The target is the nucleotidyltransferase domain protein (PXO1-24) from Eubacteriales.

Target sequence: MDLQIRSELDMISKTIADTVSVNTIYLFGSYAYGQPHRDSDFDLYVIIPDDSMRPLEAMQTIGHALYHVKKRPADILVGTQSNFEQRKTLPTIERTIFRNGVILYGDQQPVQAMA

Starting nanobody, numbered sequentially along the chain: EVQLVESGGRLVRTGGSLRLSCAASGRDFIINIMGWFRQAPGKEREVVAAIREFSGSTWHADFVKGRFTISRDNAKNTVYLQMNSLKPEDTAVYYCAASTGSRLTEDEAYWGQGTQVTVSS

Predicted structure:
Amino acid sequence: MDLQIRSELDMISKTIADTVSVNTIYLFGSYAYGQPHRDSDFDLYVIIPDDSMRPLEAMQTIGHALYHVKKRPADILVGTQSNFEQRKTLPTIERTIFRNGVILYGDQQPVQAMA
Amino acid sequence: EVQLVESGGRLVRTGGSLRLSCAASGRDFIINIMGWFRQAPGKEREVVAAIREFSGSTWHADFVKGRFTISRDNAKNTVYLQMNSLKPEDTAVYYCAASTGSRLTEDEAYWGQGTQVTVSS
Repeated sequence: MDLQIRSELDMISKTIADTVSVNTIYLFGSYAYGQPHRDSDFDLYVIIPDDSMRPLEAMQTIGHALYHVKKRPADILVGTQSNFEQRKTLPTIERTIFRNGVILYGDQQPVQAMA
Repeated sequence: EVQLVESGGRLVRTGGSLRLSCAASGRDFIINIMGWFRQAPGKEREVVAAIREFSGSTWHADFVKGRFTISRDNAKNTVYLQMNSLKPEDTAVYYCAASTGSRLTEDEAYWGQGTQVTVSS
């Protein structure tokens, strides 16, 4: 794993978790399951508790906090825990993220390993 | 591509301890989960332990709980398997494995070449 990419993602994850209440942060898109280029954007999905903030407000707050921290564009999606739970079983971006995304932070499904 | 190199396998006596290492290298993918499988002669390959790379969450198979511990050193891109209270039935080739997906499965993993662990009576 590229240590610079690791360092960037750790800083972004810490900043988000310091800014809003967060259950889980996923990395998705090209860095998670695609063919990233050197300058590829980060795509992040932030799961917040149902009773914390409205997702749009959280997205804007996170965007402002990341402006001074990120070294490349980062696309931020935000959803509540209950909304993510509902949509991850349907043909949605949340299902793709649940199946193929990288957990950067927080509570998540148990580690799954099979022979 | 992801390249995995195991080290640390050797002969030890029953009751002994051993630490396996797996160094990950490669330029392009974010690894989600790393872990260890083992395969004894004439047996099916079985999962031993796994660790989620960012959160550090771990899983251990029941047959090794209390004896084996998986861990990670983020500064070195290295995963370890600490093996204590070794038994002859732990004799196997131990394989490091990595997944870029949400699961660590035999058919979707990147694999190391394996390292032999032999536990004598």

All structures and binding changes described here are computational predictions, not experimental observations.

## Candidate 1

Q: In the starting nanobody, our first template, F29 in CDR1 grazes target G34 and Q35, and the backbone of E53 in CDR2 hydrogen-bonds to target R6. Would F29I/E53W disrupt binding?

A: Yes, predicted binding is weaker, so the template stays. No reliable pose emerges. Replacing an acid with a bulky indole beside target R6 may be unfavorable, but the two edits cannot be separated.

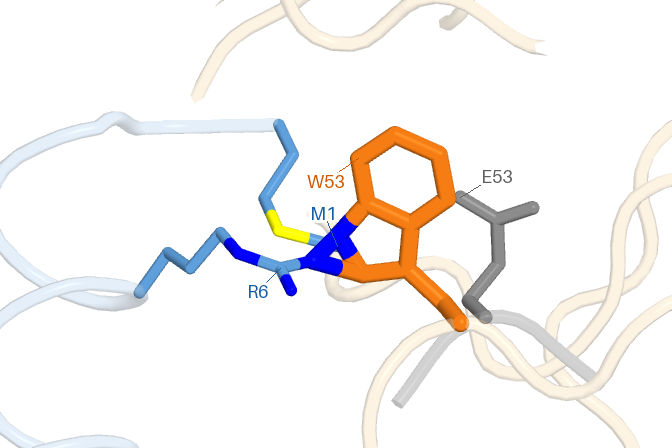
E53W near target M1 and R6, with the old side chain gray, the new one orange and target residues blue. Here and below, any dashes link polar atoms that lie close in one sampled model; only those that persist from model to model count as bonds in the text.

## Candidate 2

Q: Binder N32 in CDR1 hydrogen-bonds to the target's G101 backbone and touches its V102, while binder L104 in CDR3 brushes target Q112. Does N32G/L104D weaken or strengthen the grip?

A: It strengthens the predicted grip, and this becomes the template. G32 only skims target V102, and D104 has no lasting partner. Binder T58 gains a backbone hydrogen bond to target Q109, while binder R103 leaves target Q112. The loops may settle differently, though the contacts do not clearly explain the gain.

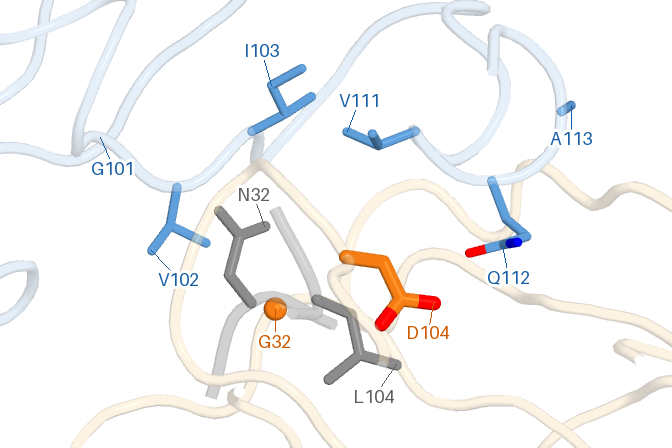
N32G/L104D with target G101 to I103 and V111 to A113.

## Candidate 3

Q: Binder F29 has no steady partner, and I33 rests on target P110. Binder R52 touches target I103 and P110 and hydrogen-bonds to the Q108 and Q109 backbone. Binder F54 nestles among target M1, R6, L9, V102 and L104. Before I order F29G/I33V/R52E/F54L, does it hurt binding?

A: Yes, predicted binding suffers badly, and the template is kept. The binder cannot be placed with confidence. Reversing the charge at 52 and removing the well-surrounded ring at 54 are plausible causes.

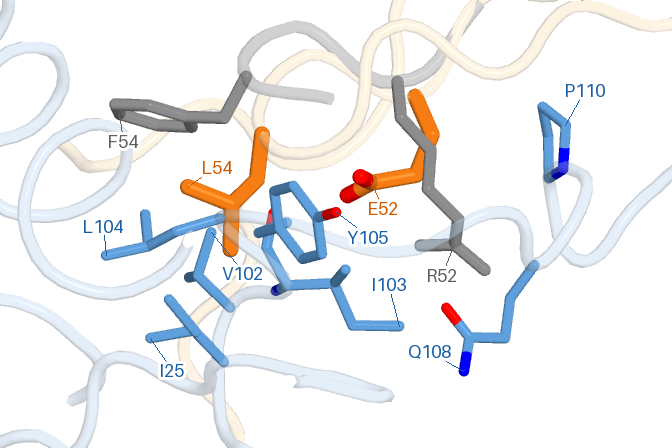
R52E/F54L laid onto the template's pose, near target V102, I103, L104, Q108 and P110.

## Candidate 4

Q: Binder R52 spans target I103 and Q108 to P110, and S102 in CDR3 hydrogen-bonds to the target's G101 backbone. Would R52Y/S102H disrupt binding?

A: Yes, modelled binding is severely disrupted, and neither edit is kept. There is no trustworthy pose to inspect. Both edits put rigid rings near the target backbone, where they may fail to reproduce the old hydrogen bonds.

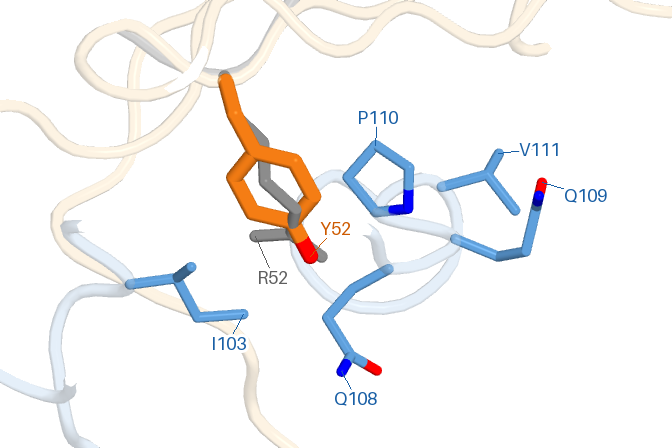
R52Y beside target I103 and Q108 to V111.

## Candidate 5

Q: Binder F29 lacks a stable contact, I30 lies against target M1, L27, Y31 and V102, and binder R52 holds target I103 and Q108 to P110. T100 in CDR3 grazes target A32 and V102. Does F29P/I30M/R52Y/T100I weaken or strengthen the grip?

A: It greatly weakens the predicted grip, so the template stands. The pose is again uncertain. R52Y is shared with the previous candidate and is therefore suspect, although proline could also distort CDR1.

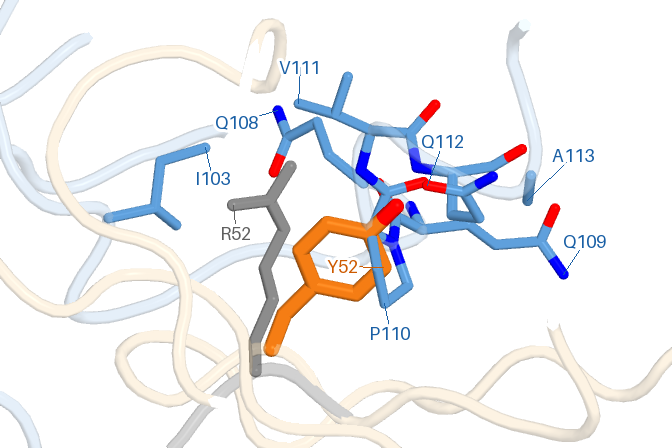
R52Y superimposed on the template's pose, with target I103 and Q108 to A113.

## Candidate 6

Q: S55 in CDR2 skims target L104, Y105 and G106, and binder S102 bonds to the target's G101 backbone. Before S55T/S102P goes on the order sheet, does it hurt binding?

A: No, it is predicted to be essentially neutral, and the template is unchanged. T55 meets target Y105, and P102 lies along target R99 to G101. The added packing may be offset by the lost hydrogen bond and by binder D28 approaching the like-charged target D2.

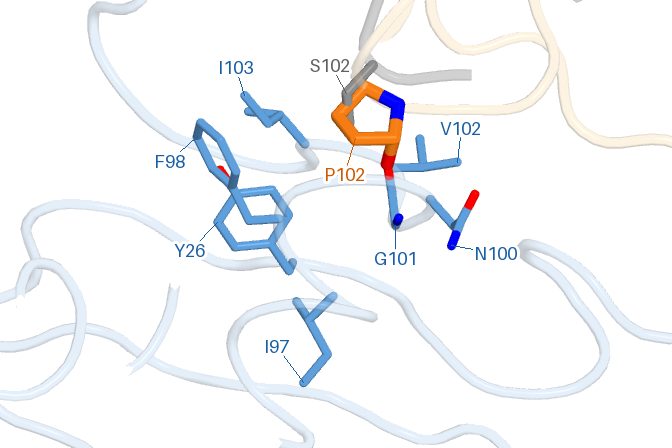
S102P among target Y26, F98 and N100 to I103.

## Candidate 7

Q: S57 in CDR2 hydrogen-bonds to the target's G106 backbone, while binder D104 touches nothing consistently. Would S57N/D104N disrupt binding?

A: No, it enhances predicted binding, and both edits enter the template. N57 contacts target D107 and Q108, N104 brushes target A113 and M114, and binder S102 now meets target V102. The longer amide at 57 probably reaches the target loop better, though removing the charge at 104 may contribute.

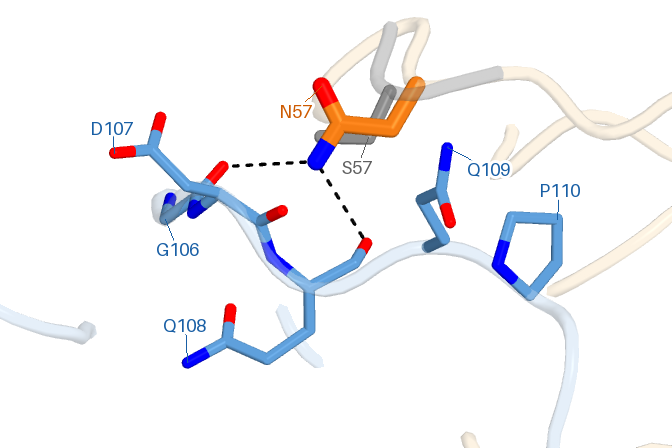
S57N alongside target G106 to P110.

## Candidate 8

Q: In CDR2, A50 sits against target P110, and the T58 backbone hydrogen-bonds to target Q109. Could you advise whether A50Y/T58V weakens or strengthens the grip?

A: It sharply weakens the computed grip and is set aside. Y50 reaches target V111 and M114, but V58 has no steady contact. Binder I33 and R52 both lose target P110, and binder N57 loses target Q108. The large tyrosine seems to push this target segment out of its seat.

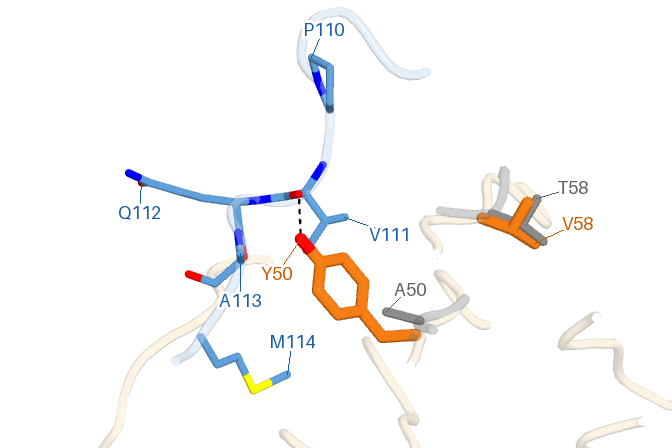
A50Y/T58V with target P110 to M114.

## Candidate 9

Q: In CDR1, D28 has no regular partner, while I30 tucks against target M1, L27, Y31 and V102. Before I order D28I/I30A, does it hurt binding?

A: Yes, binding is expected to suffer greatly, so the template stays. A30 only grazes target Y31, A32 and V102. Binder residues 27 to 29 pick up target D2, I5 and G34, but binder F54 and N77 lose target M1. These new contacts apparently cannot replace the hydrophobic bulk of isoleucine at 30.

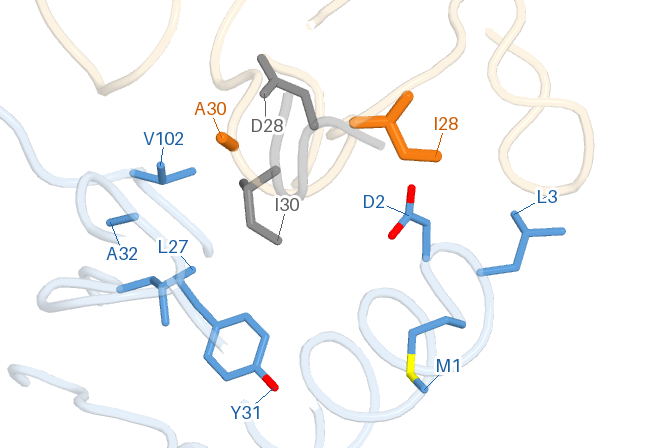
D28I/I30A near target M1, D2, L27, Y31, A32 and V102.

## Candidate 10

Q: Binder I33 and R52 touch target P110, with R52 also bonding to the target's Q108 and Q109 backbone. Binder S102 bonds to target G101 and touches V102 and I103, while binder N104 skims target A113 and M114. Would I33V/R52N/S102P/N104L disrupt binding?

A: No, it greatly enhances predicted binding, and all four edits join the template. V33 retains target P110, N52 hydrogen-bonds to the target's I103 backbone, and P102 covers target R99 to G101 and I103. Binder L104 pairs backbone to backbone with target P110, and binder R103 bonds to the target's F98 backbone. Binder I30 and N57 give up packing against target L27 and Q108, respectively.

Proline may hold CDR3 in a shape that lets its neighbors form these bonds. Since S102P was part of a neutral pair in candidate 6, any benefit probably depends on the accompanying residues.

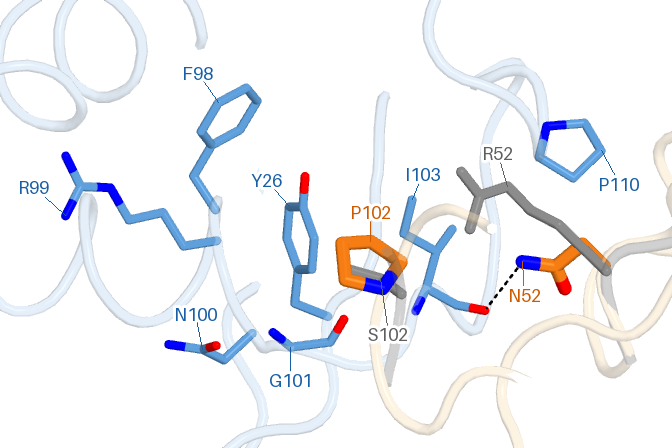
R52N/S102P with target F98 to G101, I103 and P110.

## Candidate 11

Q: Binder P102 covers target R99 to G101 and I103, and binder L104 shares a backbone hydrogen bond with target P110. Does P102F/L104Y weaken or strengthen the grip?

A: It weakens the modelled grip considerably, and the template is retained. F102 merely brushes target P110 to Q112, and Y104 finds no lasting partner. Binder R103 trades its bond to target F98 for contact with R99. The two rings likely displace CDR3, which new CDR1 contacts with target L27 and P36 do not make up for.

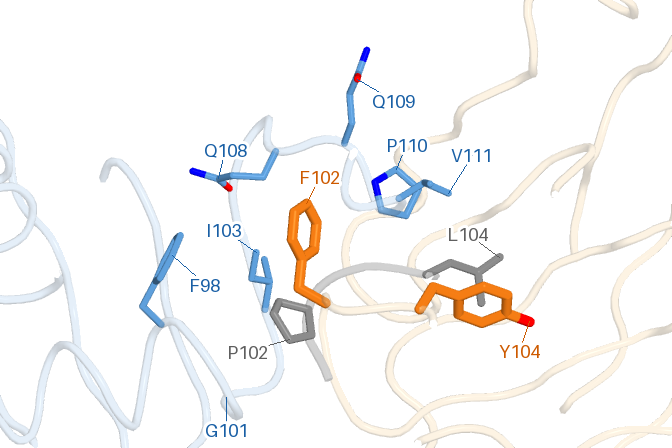
P102F/L104Y near target F98, G101, I103 and Q108 to V111.

## Candidate 12

Q: Binder N57 bonds to the target backbone at G106 and Q108 and touches D107. Binder P102 rests on target R99 to G101 and I103. Before I order N57S/P102A, does it hurt binding?

A: Yes, predicted binding suffers, and neither edit carries forward. S57 keeps only the bond to target G106. A102 makes a backbone bond with target G101 and retains I103, but loses R99 and N100. Both smaller side chains appear to cover too little of the target.

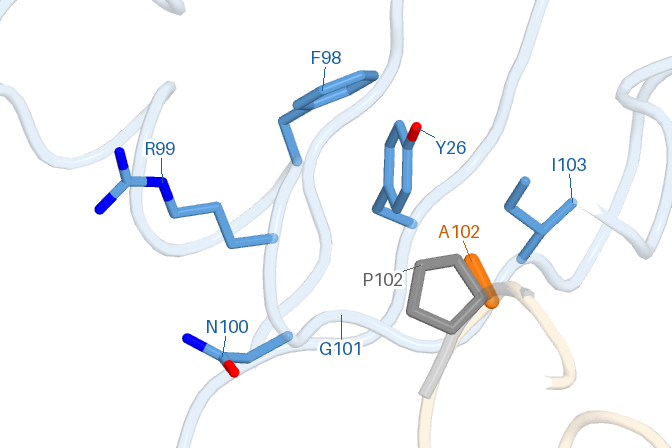
P102A beside target Y26, F98 to G101 and I103.

## Candidate 13

Q: The binder's E53 backbone bonds to target R6, and binder S55 lightly touches target L104 to G106. Would E53D/S55Q disrupt binding?

A: Yes, computed binding declines, so the template holds. D53 adds a salt bridge to target R6, and Q55 meets target I103 and Y105. However, binder N52 swaps its bond to target I103 for contact with P110, and binder N57 leaves target D107. Disturbing CDR2 may cost more than the salt bridge returns.

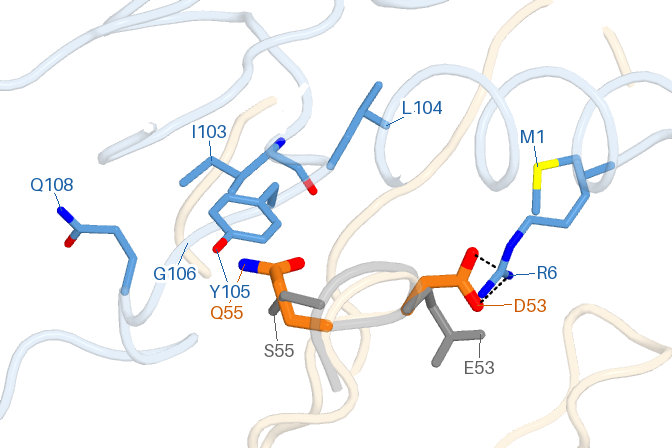
E53D/S55Q with target M1, R6 and I103 to G106.

## Candidate 14

Q: Binder F29 leans on target G34, and binder L104 pairs with the backbone of target P110. Could you tell me whether F29I/L104I weakens or strengthens the grip?

A: Neither, the predicted grip is essentially unchanged, and the template remains. I29 just reaches target M1, while I104 preserves the bond to target P110. This suggests that the ring at 29 adds little and that either aliphatic side chain at 104 supports the backbone pairing.

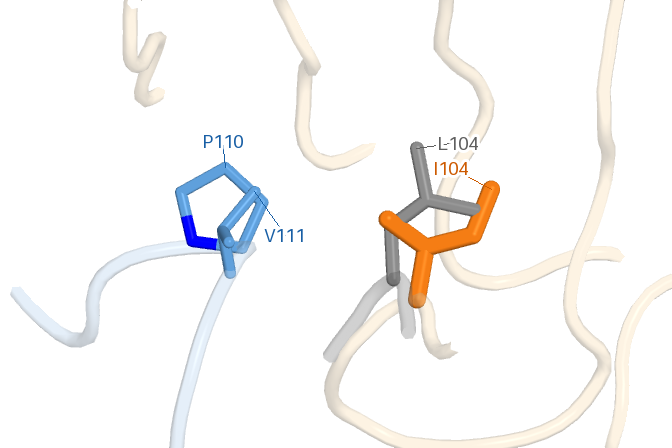
L104I next to target P110 and V111.

## Candidate 15

Q: Binder S55 sits at the edge of target L104 to G106, and binder P102 fits against target R99 to G101 and I103. Before S55H/P102L goes on the order sheet, does it hurt binding?

A: Yes, predicted binding falls steeply, and the edits are dropped. Without a dependable pose, contacts cannot explain the loss. Both side chains grow, so crowding is possible, as is a looser CDR3 without proline.

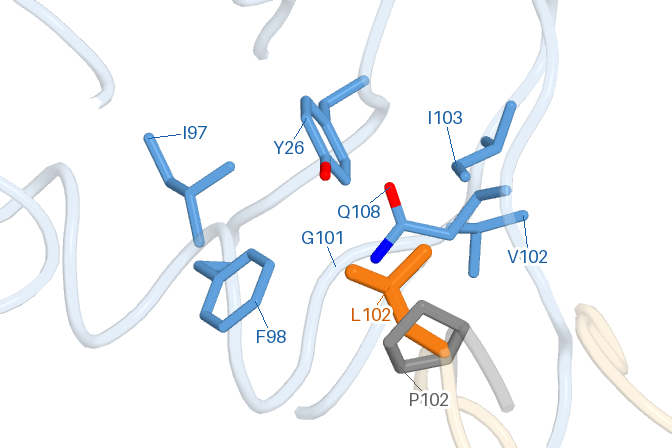
P102L among target Y26, F98, G101 to I103 and Q108.

## Candidate 16

Q: Binder F29 and V33 touch target G34 and P110, respectively. Binder S55 skims target L104 to G106, and binder N57 engages target G106 to Q108. Would F29I/V33D/S55D/N57Q disrupt binding?

A: Yes, modelled binding is heavily disrupted, and the template stays. I29 grazes target Y31 and A32, and binder I30 loses target V102. D55 touches target Y105 and bonds to G106, while Q57 keeps only target G106. D33 still lies on target P110, and burying a charge against that nonpolar ring is probably costly, though no edit is isolated.

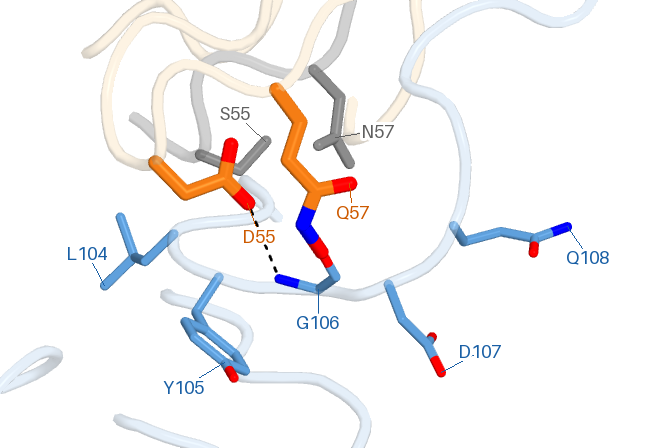
S55D/N57Q along target L104 to Q108.

## Candidate 17

Q: Binder S55 makes glancing contact with target L104 to G106, while binder P102 lies over target R99 to G101 and I103. Does S55N/P102E weaken or strengthen the grip?

A: It greatly weakens the expected grip and is not adopted. N55 bonds to the target's G106 backbone, and E102 bonds to target Y26 and G101 while touching F98 and I103. Binder R103, however, loses its bond to target F98. The new bonds may not repay the cost of stripping water from glutamate and giving up proline's rigidity.

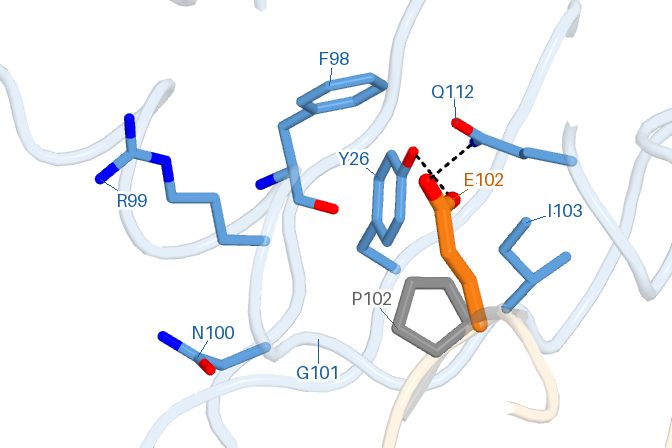
P102E with target Y26, F98 to G101 and I103.

## Candidate 18

Q: Binder A50 touches target P110, and binder N52 bonds to the target's I103 backbone. Binder F54 sits among target M1, R6, L9, V102 and L104, and G101 in CDR3 brushes target N100 and G101. Before I order A50S/N52Q/F54Y/G101P, does it hurt binding?

A: Yes, predicted binding suffers severely, and the template is kept. No convincing placement is found. A hydroxyl in the largely nonpolar site around 54, an overlong amide at 52 or a proline-strained CDR3 could each contribute.

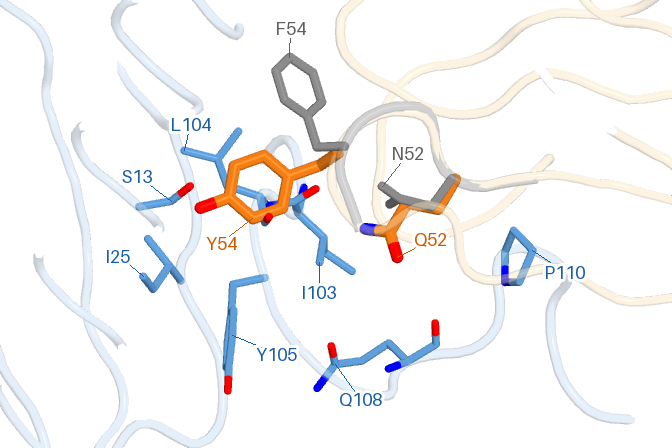
N52Q/F54Y overlaid on the template's pose, near target I103 to Y105, Q108 and P110.

## The resulting design

Candidate 10 is the best overall, with far better predicted binding than the start. It carries N32G/I33V/R52N/S57N/S102P, with binder position 104 back at its original leucine.

Final sequence: EVQLVESGGRLVRTGGSLRLSCAASGRDFIIGVMGWFRQAPGKEREVVAAINEFSGNTWHADFVKGRFTISRDNAKNTVYLQMNSLKPEDTAVYYCAASTGPRLTEDEAYWGQGTQVTVSS

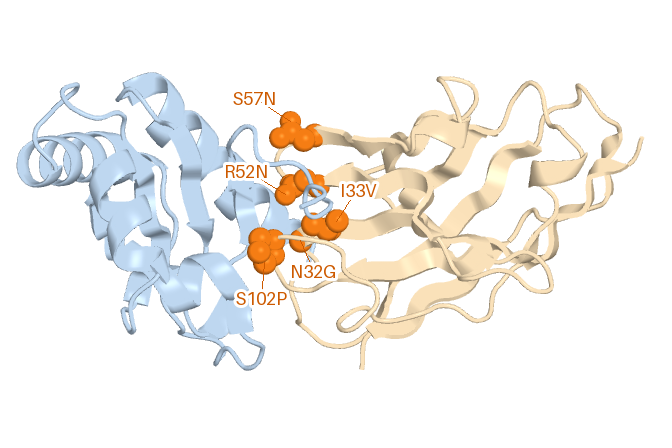
The whole final complex, with the target pale blue, the binder pale orange and side chains that differ from the start as orange spheres.

The predictions favor hydrophobic anchors around target V102: isoleucine at binder 30, which also meets target Y31, and phenylalanine at binder 54, which also meets target M1, R6, L9 and L104. They also favor a nonpolar seat for target P110 and V111, formed by the compact binder residues V33, V47 and A50 together with W59.

Much of the remaining recognition is directed at the target's backbone. Asparagines at binder 52 and 57 appear well sized to reach target I103, G106 and Q108. In CDR3, the favored arrangement is P102 against target R99 to G101, R103 bonding to target F98, and leucine or isoleucine at 104 pairing with the backbone of target P110. Binder position 29 seems more tolerant.

Because the edits come in groups, these preferences are inferences. The predictions argue against shrinking binder 30, charging 33, placing aromatic rings at 50 or 52, altering F54, enlarging 55 beyond threonine or replacing P102. They favor preserving the anchors and backbone hydrogen bonds over adding contacts that displace them.